Designing a minibinder against a Chitinophagales zinc protease

An exposed phenylalanine stands out on the strands of this site, with methionines and glutamates nearby. The target is an ATP-dependent zinc protease from Chitinophagales, possibly just one domain of it, and the minibinder meets it with two helices. All structures and binding outcomes here are computed, not measured.

Target: MKKDFRHIIGRTDKVDFPELDLYNIEAKIDSGAYTSSIHCENVMAFYSQNDHYVSFTIYDKEMPITKEGKVFASKQVKNSFGQIEYRYSINTVINLFGENYIIELALTNRSSMKFPVLLGRKLLRDHFIVDVTRQNLSYREKIKKQVNAEKPYKPGTKKDRLQ

Starting binder: QELEELDRQLARHVRHYLNILRRILRDGDEDDAREAIRHFLQFFGRFLRVYRRYRLRARRRRRRRARRQ

The two are predicted to dock like this:
């Protein structure tokens, strides 16, 4: 863990989860939360071969995509109707500024789709300094590196609406 | 196009669901299997709504092209 250098991260970004094969997911800093979260639906946990797994569905530009992870934590909570619910989290890798970080993601069913990912203090405290006046700093760096790596090939050939 | 990507995502989801169901049938019980089927039906219902919306967009684009004066 690099203590001498921390990246400056803006109030929002587009982030990657390589182990989940999810890229350019809208994310916002939520310094009021300790654990990071991802908006998803159809959260279903199950056991297989003595391990605890969770299936969940995210939306990427309205496209429903189902993913699976190993349960890292589970928490029993009571909903507004007095029913017992379980909330699950996974550990996975987030890529920011070309570097991989371990992130715990709580699997939450929230109504807001504008920023499906909320980045909490658990990720931020040791790795990033937040500049609330800036946006997409990691994404802009990623795009700049991709453009530089692709300079030998024909300019102007690009696809709109890449997934 | 978007419809082609939806078709690919449908195929991935079906494979994902079948894999989960086989694991539950091997290691779980009937309640786990019923819950998994319920989740699949809920997902499929939502997926159909997305599919219908994209089909309507594609039909409007074809009508606009055919309507040249």
């Amino acid at each position: 863990m690099k203590k001498d250098f921390r990246h400056i991260i803006g109030r929002t970004d587009k982030v990657d989860f390589p182990e989940l094969d999810l890229y350019n997911i809208e994310a916002k800093i939520d310094s009021g939360a300790y654990t990071s979260s991802i908006h998803c639906e159809n959260v279903m946990a199950f056991y297989s071969q003595n391990d605890h797994y969770v299936s969940f569905t995210i939306y990427d530009k309205e496209m429903p995509i189902t993913k699976e992870g190993k349960v890292f934590a589970s928490k029993q909570v009571k909903n507004s109707f007095g029913q017992i619910e379980y909330r699950y989290s996974i550990n996975t890798v987030i890529n920011l500024f070309g570097e991989n970080y371990i992130i715990e993601l709580a699997l939450t069913n929230r109504s807001s789709m504008k920023f499906p990912v909320l980045l909490g203090r658990k990720l931020l405290r040791d790795h990033f300094i937040v500049d609330v006046t800036r946006q997409n700093l990691s994404y802009r760096e990623k795009i700049k590196k991709q453009v530089n790596a692709e300079k030998p090939y024909k300019p102007g050939t690009k696809k709109d609406r890449l997934q | 196009q978007e419809l082609e990507e939806l078709d690919r995502q449908l195929a991935r989801h079906v494979r994902h669901y079948l894999n989960i169901l086989r694991r539950i049938l091997r290691d779980g019980d009937e309640d786990d299997a019923r819950e998994a089927i319920r989740h699949f039906l809920q997902f499929f219902g939502r997926f159909l709504r997305v599919y219908r919306r994209y089909r309507l967009r594609a039909r409007r684009r074809r009508r606009r092209r055919a309507r040249r004066q």

Each variant is built on and compared with the best design so far, initially the starting binder. Residues belong to the binder unless marked as the target's.

Problem: What does D32N do in helix 2?

Solution: Predicted affinity is about unchanged, and the edit is not kept. D32 has no steady contact, and neutral N32 only grazes target A45, F46 and Y47. Elsewhere, Y54 meets target M63 while D27 loses target S48.

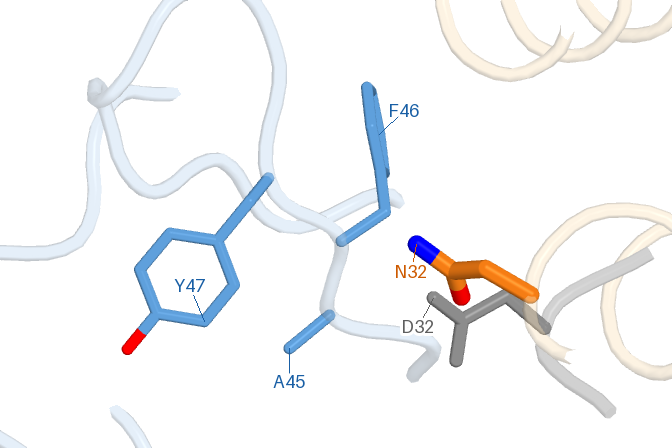
D32N beside target A45, F46 and Y47, with the old side chain gray, the new one orange and target residues blue. Only one of the repeated predictions is pictured each time, with dashes for its possible hydrogen bonds; the text follows the consensus of the predictions, so the two can differ.

Problem: How does Q9Y/I20T/A36S/H39A fare across both helices?

Solution: Computed binding drops sharply, and no reliable pose emerges. The original residues rest against target M63, F46, M44 and N42. Smaller or more polar replacements may cover F46 and M44 poorly, but no single edit can be blamed.

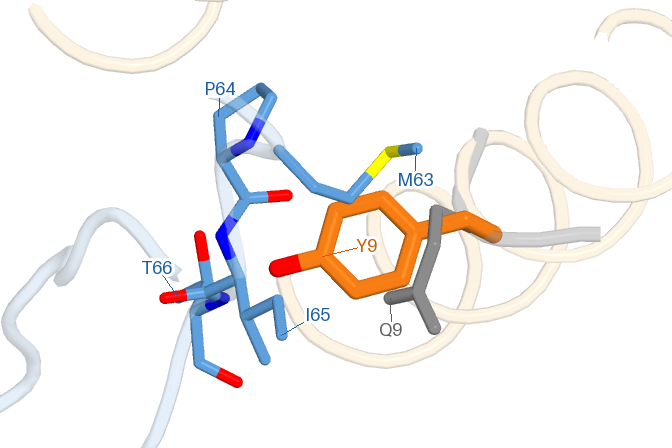
Q9Y, overlaid on the earlier pose, near target M63 and I65.

Problem: What follows from R23L/A36G, one edit per helix?

Solution: The calculation strongly disfavors the pair and cannot place the binder confidently. Leucine cannot reproduce R23's salt bridge with target E68. Glycine removes the methyl group touching target M44 and may loosen the helix.

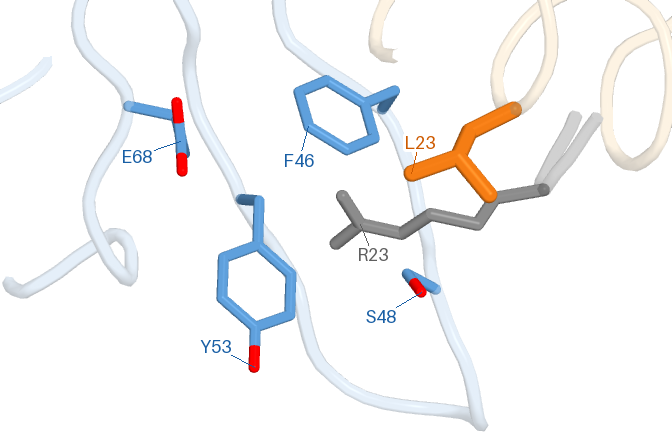
R23L near target F46, S48 and E68.

Problem: What about R23I/I24L/E35F/R57K?

Solution: This variant is expected to be a much weaker binder, with an uncertain pose. R23 and I24 originally lie against target F46, E35 brushes target M44, and R57 pairs with target E62. Lysine keeps its position positive but isoleucine does not, which may matter beside target E68.

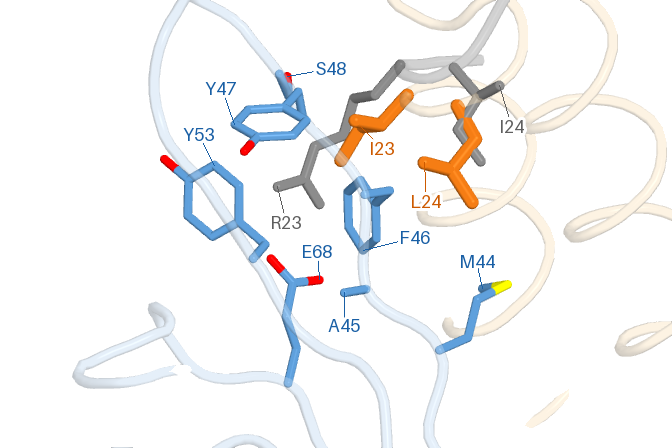
R23I/I24L, overlaid on the earlier pose, near target F46 and E68.

Problem: How does E5N/H39Q compare?

Solution: Predicted affinity decreases. Position 5 makes no steady contact either way, and Q39 touches target N42 and M44 as histidine does. H13 gains a hydrogen bond to target T66's backbone, while V50 loses target P64. These shifts do not clearly explain the decline.

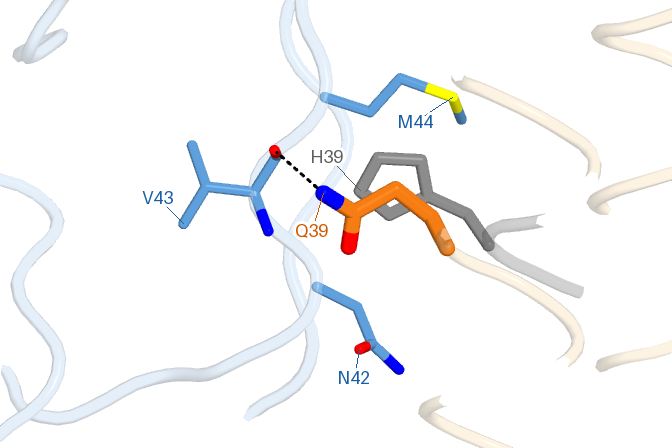
H39Q beside target N42 and M44.

Problem: What happens with E2D/R23L/I24Q/F43L?

Solution: The set is computed to be very unfavorable, leaving no dependable pose. Position 2 starts without steady contact. The other edits remove the charge facing target E68, put a polar group by target F46 and shrink the side chain covering target T57 and P64. Any could contribute.

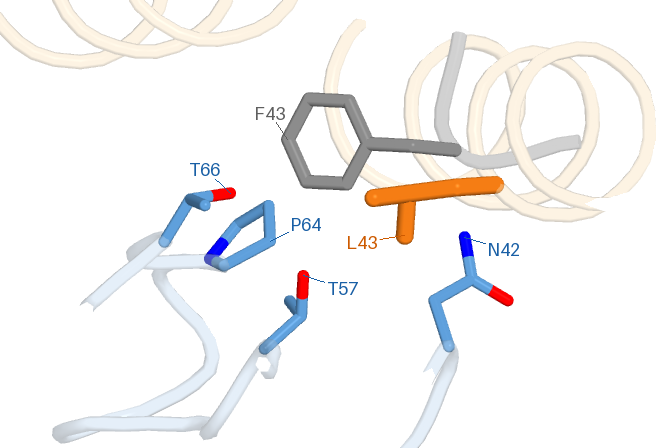
F43L near target T57 and P64.

Problem: How does helix 1 respond to L6F/I20R?

Solution: Predicted affinity falls steeply, and the placement becomes unreliable. L6 originally contacts target M63, and I20 target F46. A bulky ring or a charge may fit badly at these nonpolar contacts.

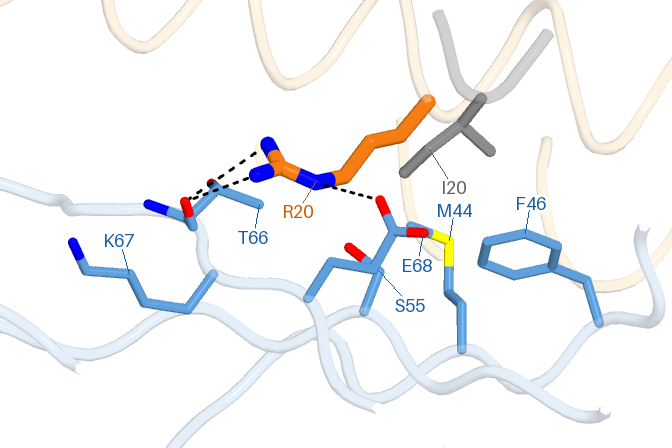
I20R near target F46 and E68.

Problem: What is the effect of R23Q/E35I/A36T/R57A?

Solution: The calculation heavily disfavors this variant and gives no trustworthy pose. The arginines that pair with target E68 and E62 are gone, and branched side chains replace the residues beside target M44. Lost charge pairing is one plausible cause.

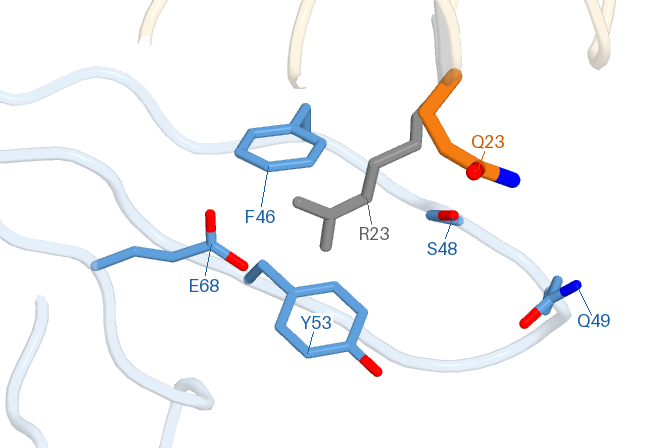
R23Q, overlaid on the earlier pose, near target F46, S48 and E68.

Problem: What does H13Q do in helix 1?

Solution: Predicted affinity increases, making this the best design so far. Histidine only skims target T66. Glutamine settles against target I65 and T66 and hydrogen-bonds to T66's backbone and side chain. Its flexible amide seems well suited to reaching the strand's polar groups.

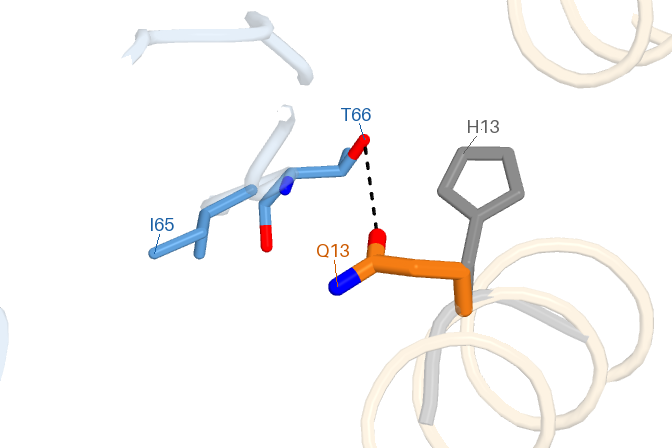
H13Q beside target I65 and T66.

Problem: How does I24N/F43L/F47M/R57E fare?

Solution: Computed binding goes far down, with no convincing pose. Asparagine replaces a nonpolar contact with target F46, and the rings against target P64 disappear. Position 57 turns negative and could repel target E62, its former partner.

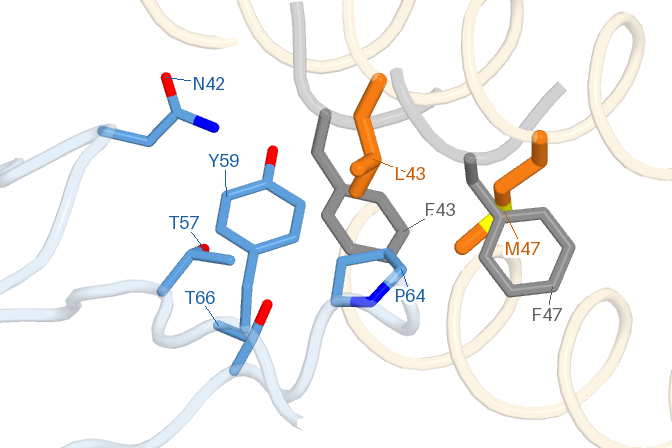
F43L/F47M near target T57, Y59 and P64.

Problem: What comes of D32N/A36I in helix 2?

Solution: The calculation strongly favors the pair, and both edits are carried forward. Unlike aspartate, N32 lies against target M44 and hydrogen-bonds to target A45's backbone. I36 offers M44 more nonpolar surface than alanine does. Q42 gains a hydrogen bond to target N42, and R46 reaches target Y59 and P64, although Q9 loses target M63 and D27 loses target S48. Since D32N alone changes little, isoleucine may help seat the asparagine, but A36I is not tested separately.

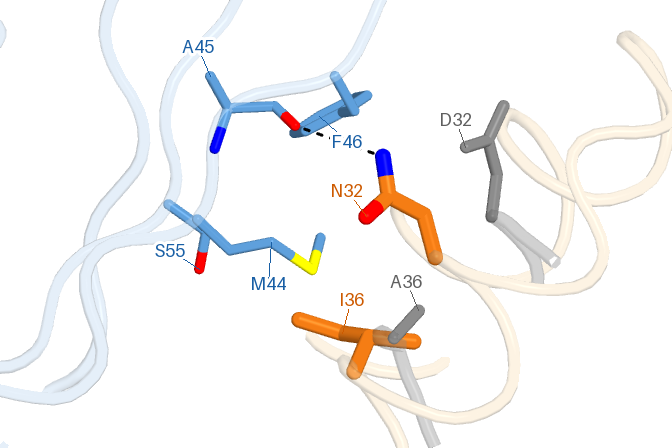
D32N/A36I beside target M44, A45 and F46.

Problem: What about I36S/Q42A in the same helix?

Solution: A much weaker binder is expected. Small, polar S36 still touches target M44, but A42 cannot keep glutamine's hydrogen bond to target N42. N32 also loses target M44 and A45, consistent with isoleucine supporting it, though either edit could be responsible.

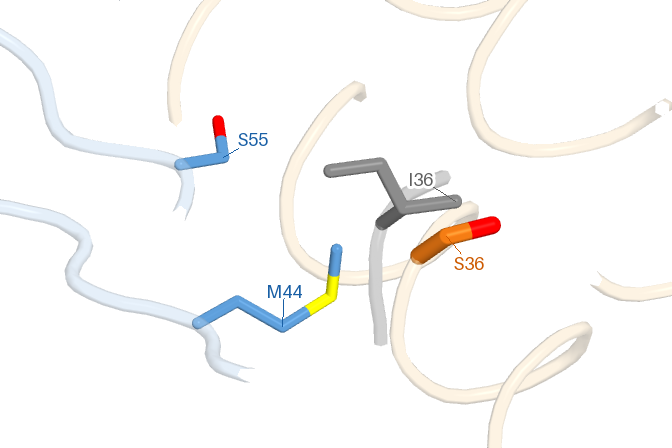
I36S near target M44 and S55.

Problem: How does R8K/Y17R in helix 1 compare?

Solution: Predicted affinity decreases greatly. Position 8 has no steady contact before or after. Y17 both rests on and hydrogen-bonds to target T66, whereas R17 bonds to target T57 and T66 without that packing. Q13 loses target I65 and T66's backbone, and N32 loses target M44, suggesting a wider disturbance.

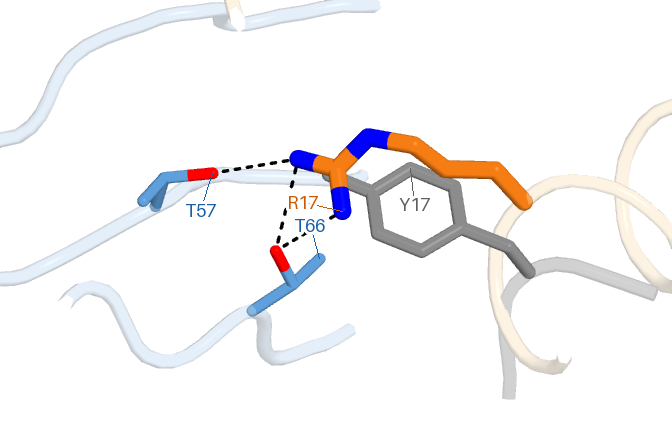
Y17R beside target T57 and T66.

Problem: What happens with E5K/H16L/I24L/E35Q?

Solution: Computed binding goes up, and all four edits are kept. L16 extends histidine's contact with target T66 to target K67, perhaps suiting their nonpolar carbons. L24 stays on target F46, Q35 stays on target M44, and K5 has no steady partner. Q9 regains target M63 as H39 leaves M44. The credit cannot be divided, but I24L is evidently tolerated here.

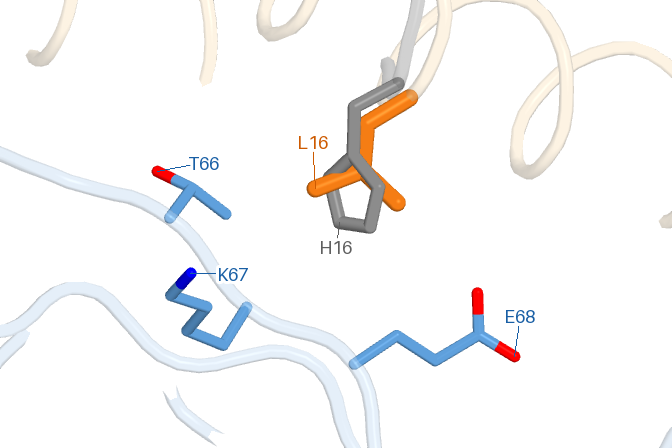
H16L beside target T66 and K67.

Problem: What does Q9F/R23M/N32I/Q35V do across both helices?

Solution: The calculation disfavors this more hydrophobic variant. F9 adds target I65, I32 adds target F46, and V35 keeps target M44. However, M23 retains only target F46, giving up arginine's bonds to target S48 and E68, and I32 loses the hydrogen bond to target A45. L6 and Q13 also shed contacts. The added packing apparently fails to repay these losses.

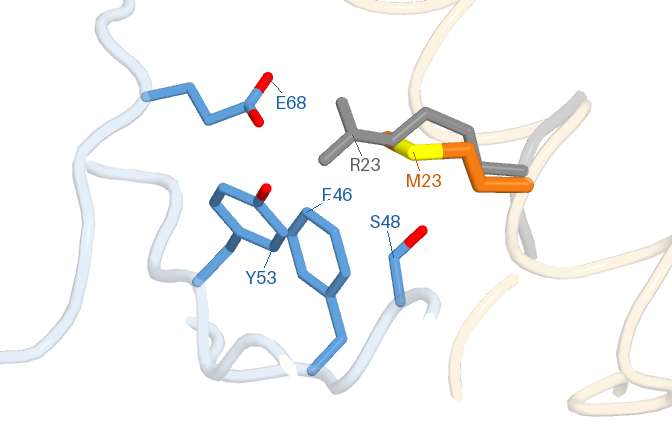
R23M near target F46, S48 and E68.

Problem: What is the effect of Y17H in helix 1?

Solution: Predicted affinity holds about level, and the edit is not adopted. Histidine still rests on target T66 but lacks tyrosine's hydrogen bond, suggesting that a ring's packing matters more here than that bond.

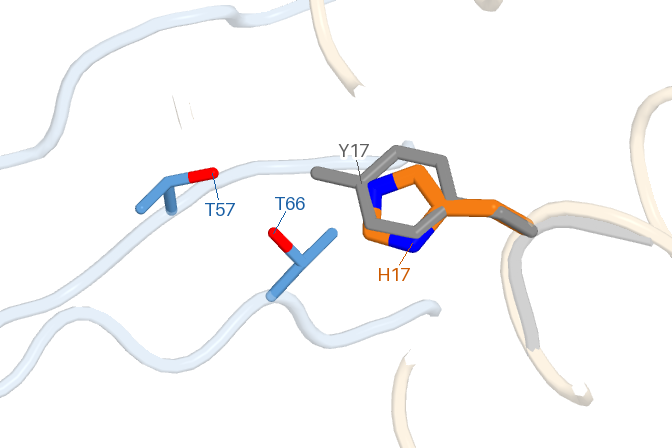
Y17H beside target T57 and T66.

The best design overall carries E5K/H13Q/H16L/I24L/D32N/E35Q/A36I. It has a confidently modelled interface and is expected to bind far more strongly than the starting binder.

Final binder: QELEKLDRQLARQVRLYLNILRRLLRDGDEDNARQIIRHFLQFFGRFLRVYRRYRLRARRRRRRRARRQ

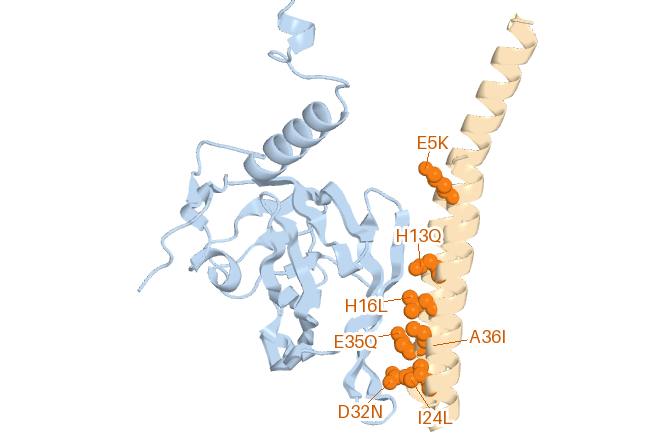
The final complex, with the target pale blue, the binder pale orange and side chains that differ from the start as orange spheres.

For this target, the predictions favor nonpolar cover edged with well-placed polar groups. On helix 1, that means aliphatic residues at 20 and 24 against target F46, with R23 reaching target S48 and E68. Along target I65 to K67, glutamine at 13 has the clearest support, accompanied by leucine at 16 and a ring at 17.

On helix 2, the calculations favor I36 against target M44 together with N32 bonding to target A45's backbone. H39 and Q42 meet target N42, F43 and F47 cover target P64 and M63, and R46 and R53 pair with target E41 and E62.

The predictions argue against replacing R23, putting polar residues at 20 or 24, placing small or polar ones at 36, or trading away the helix 2 phenylalanines. These cautions all come from combined edits, so they are less certain for any one position.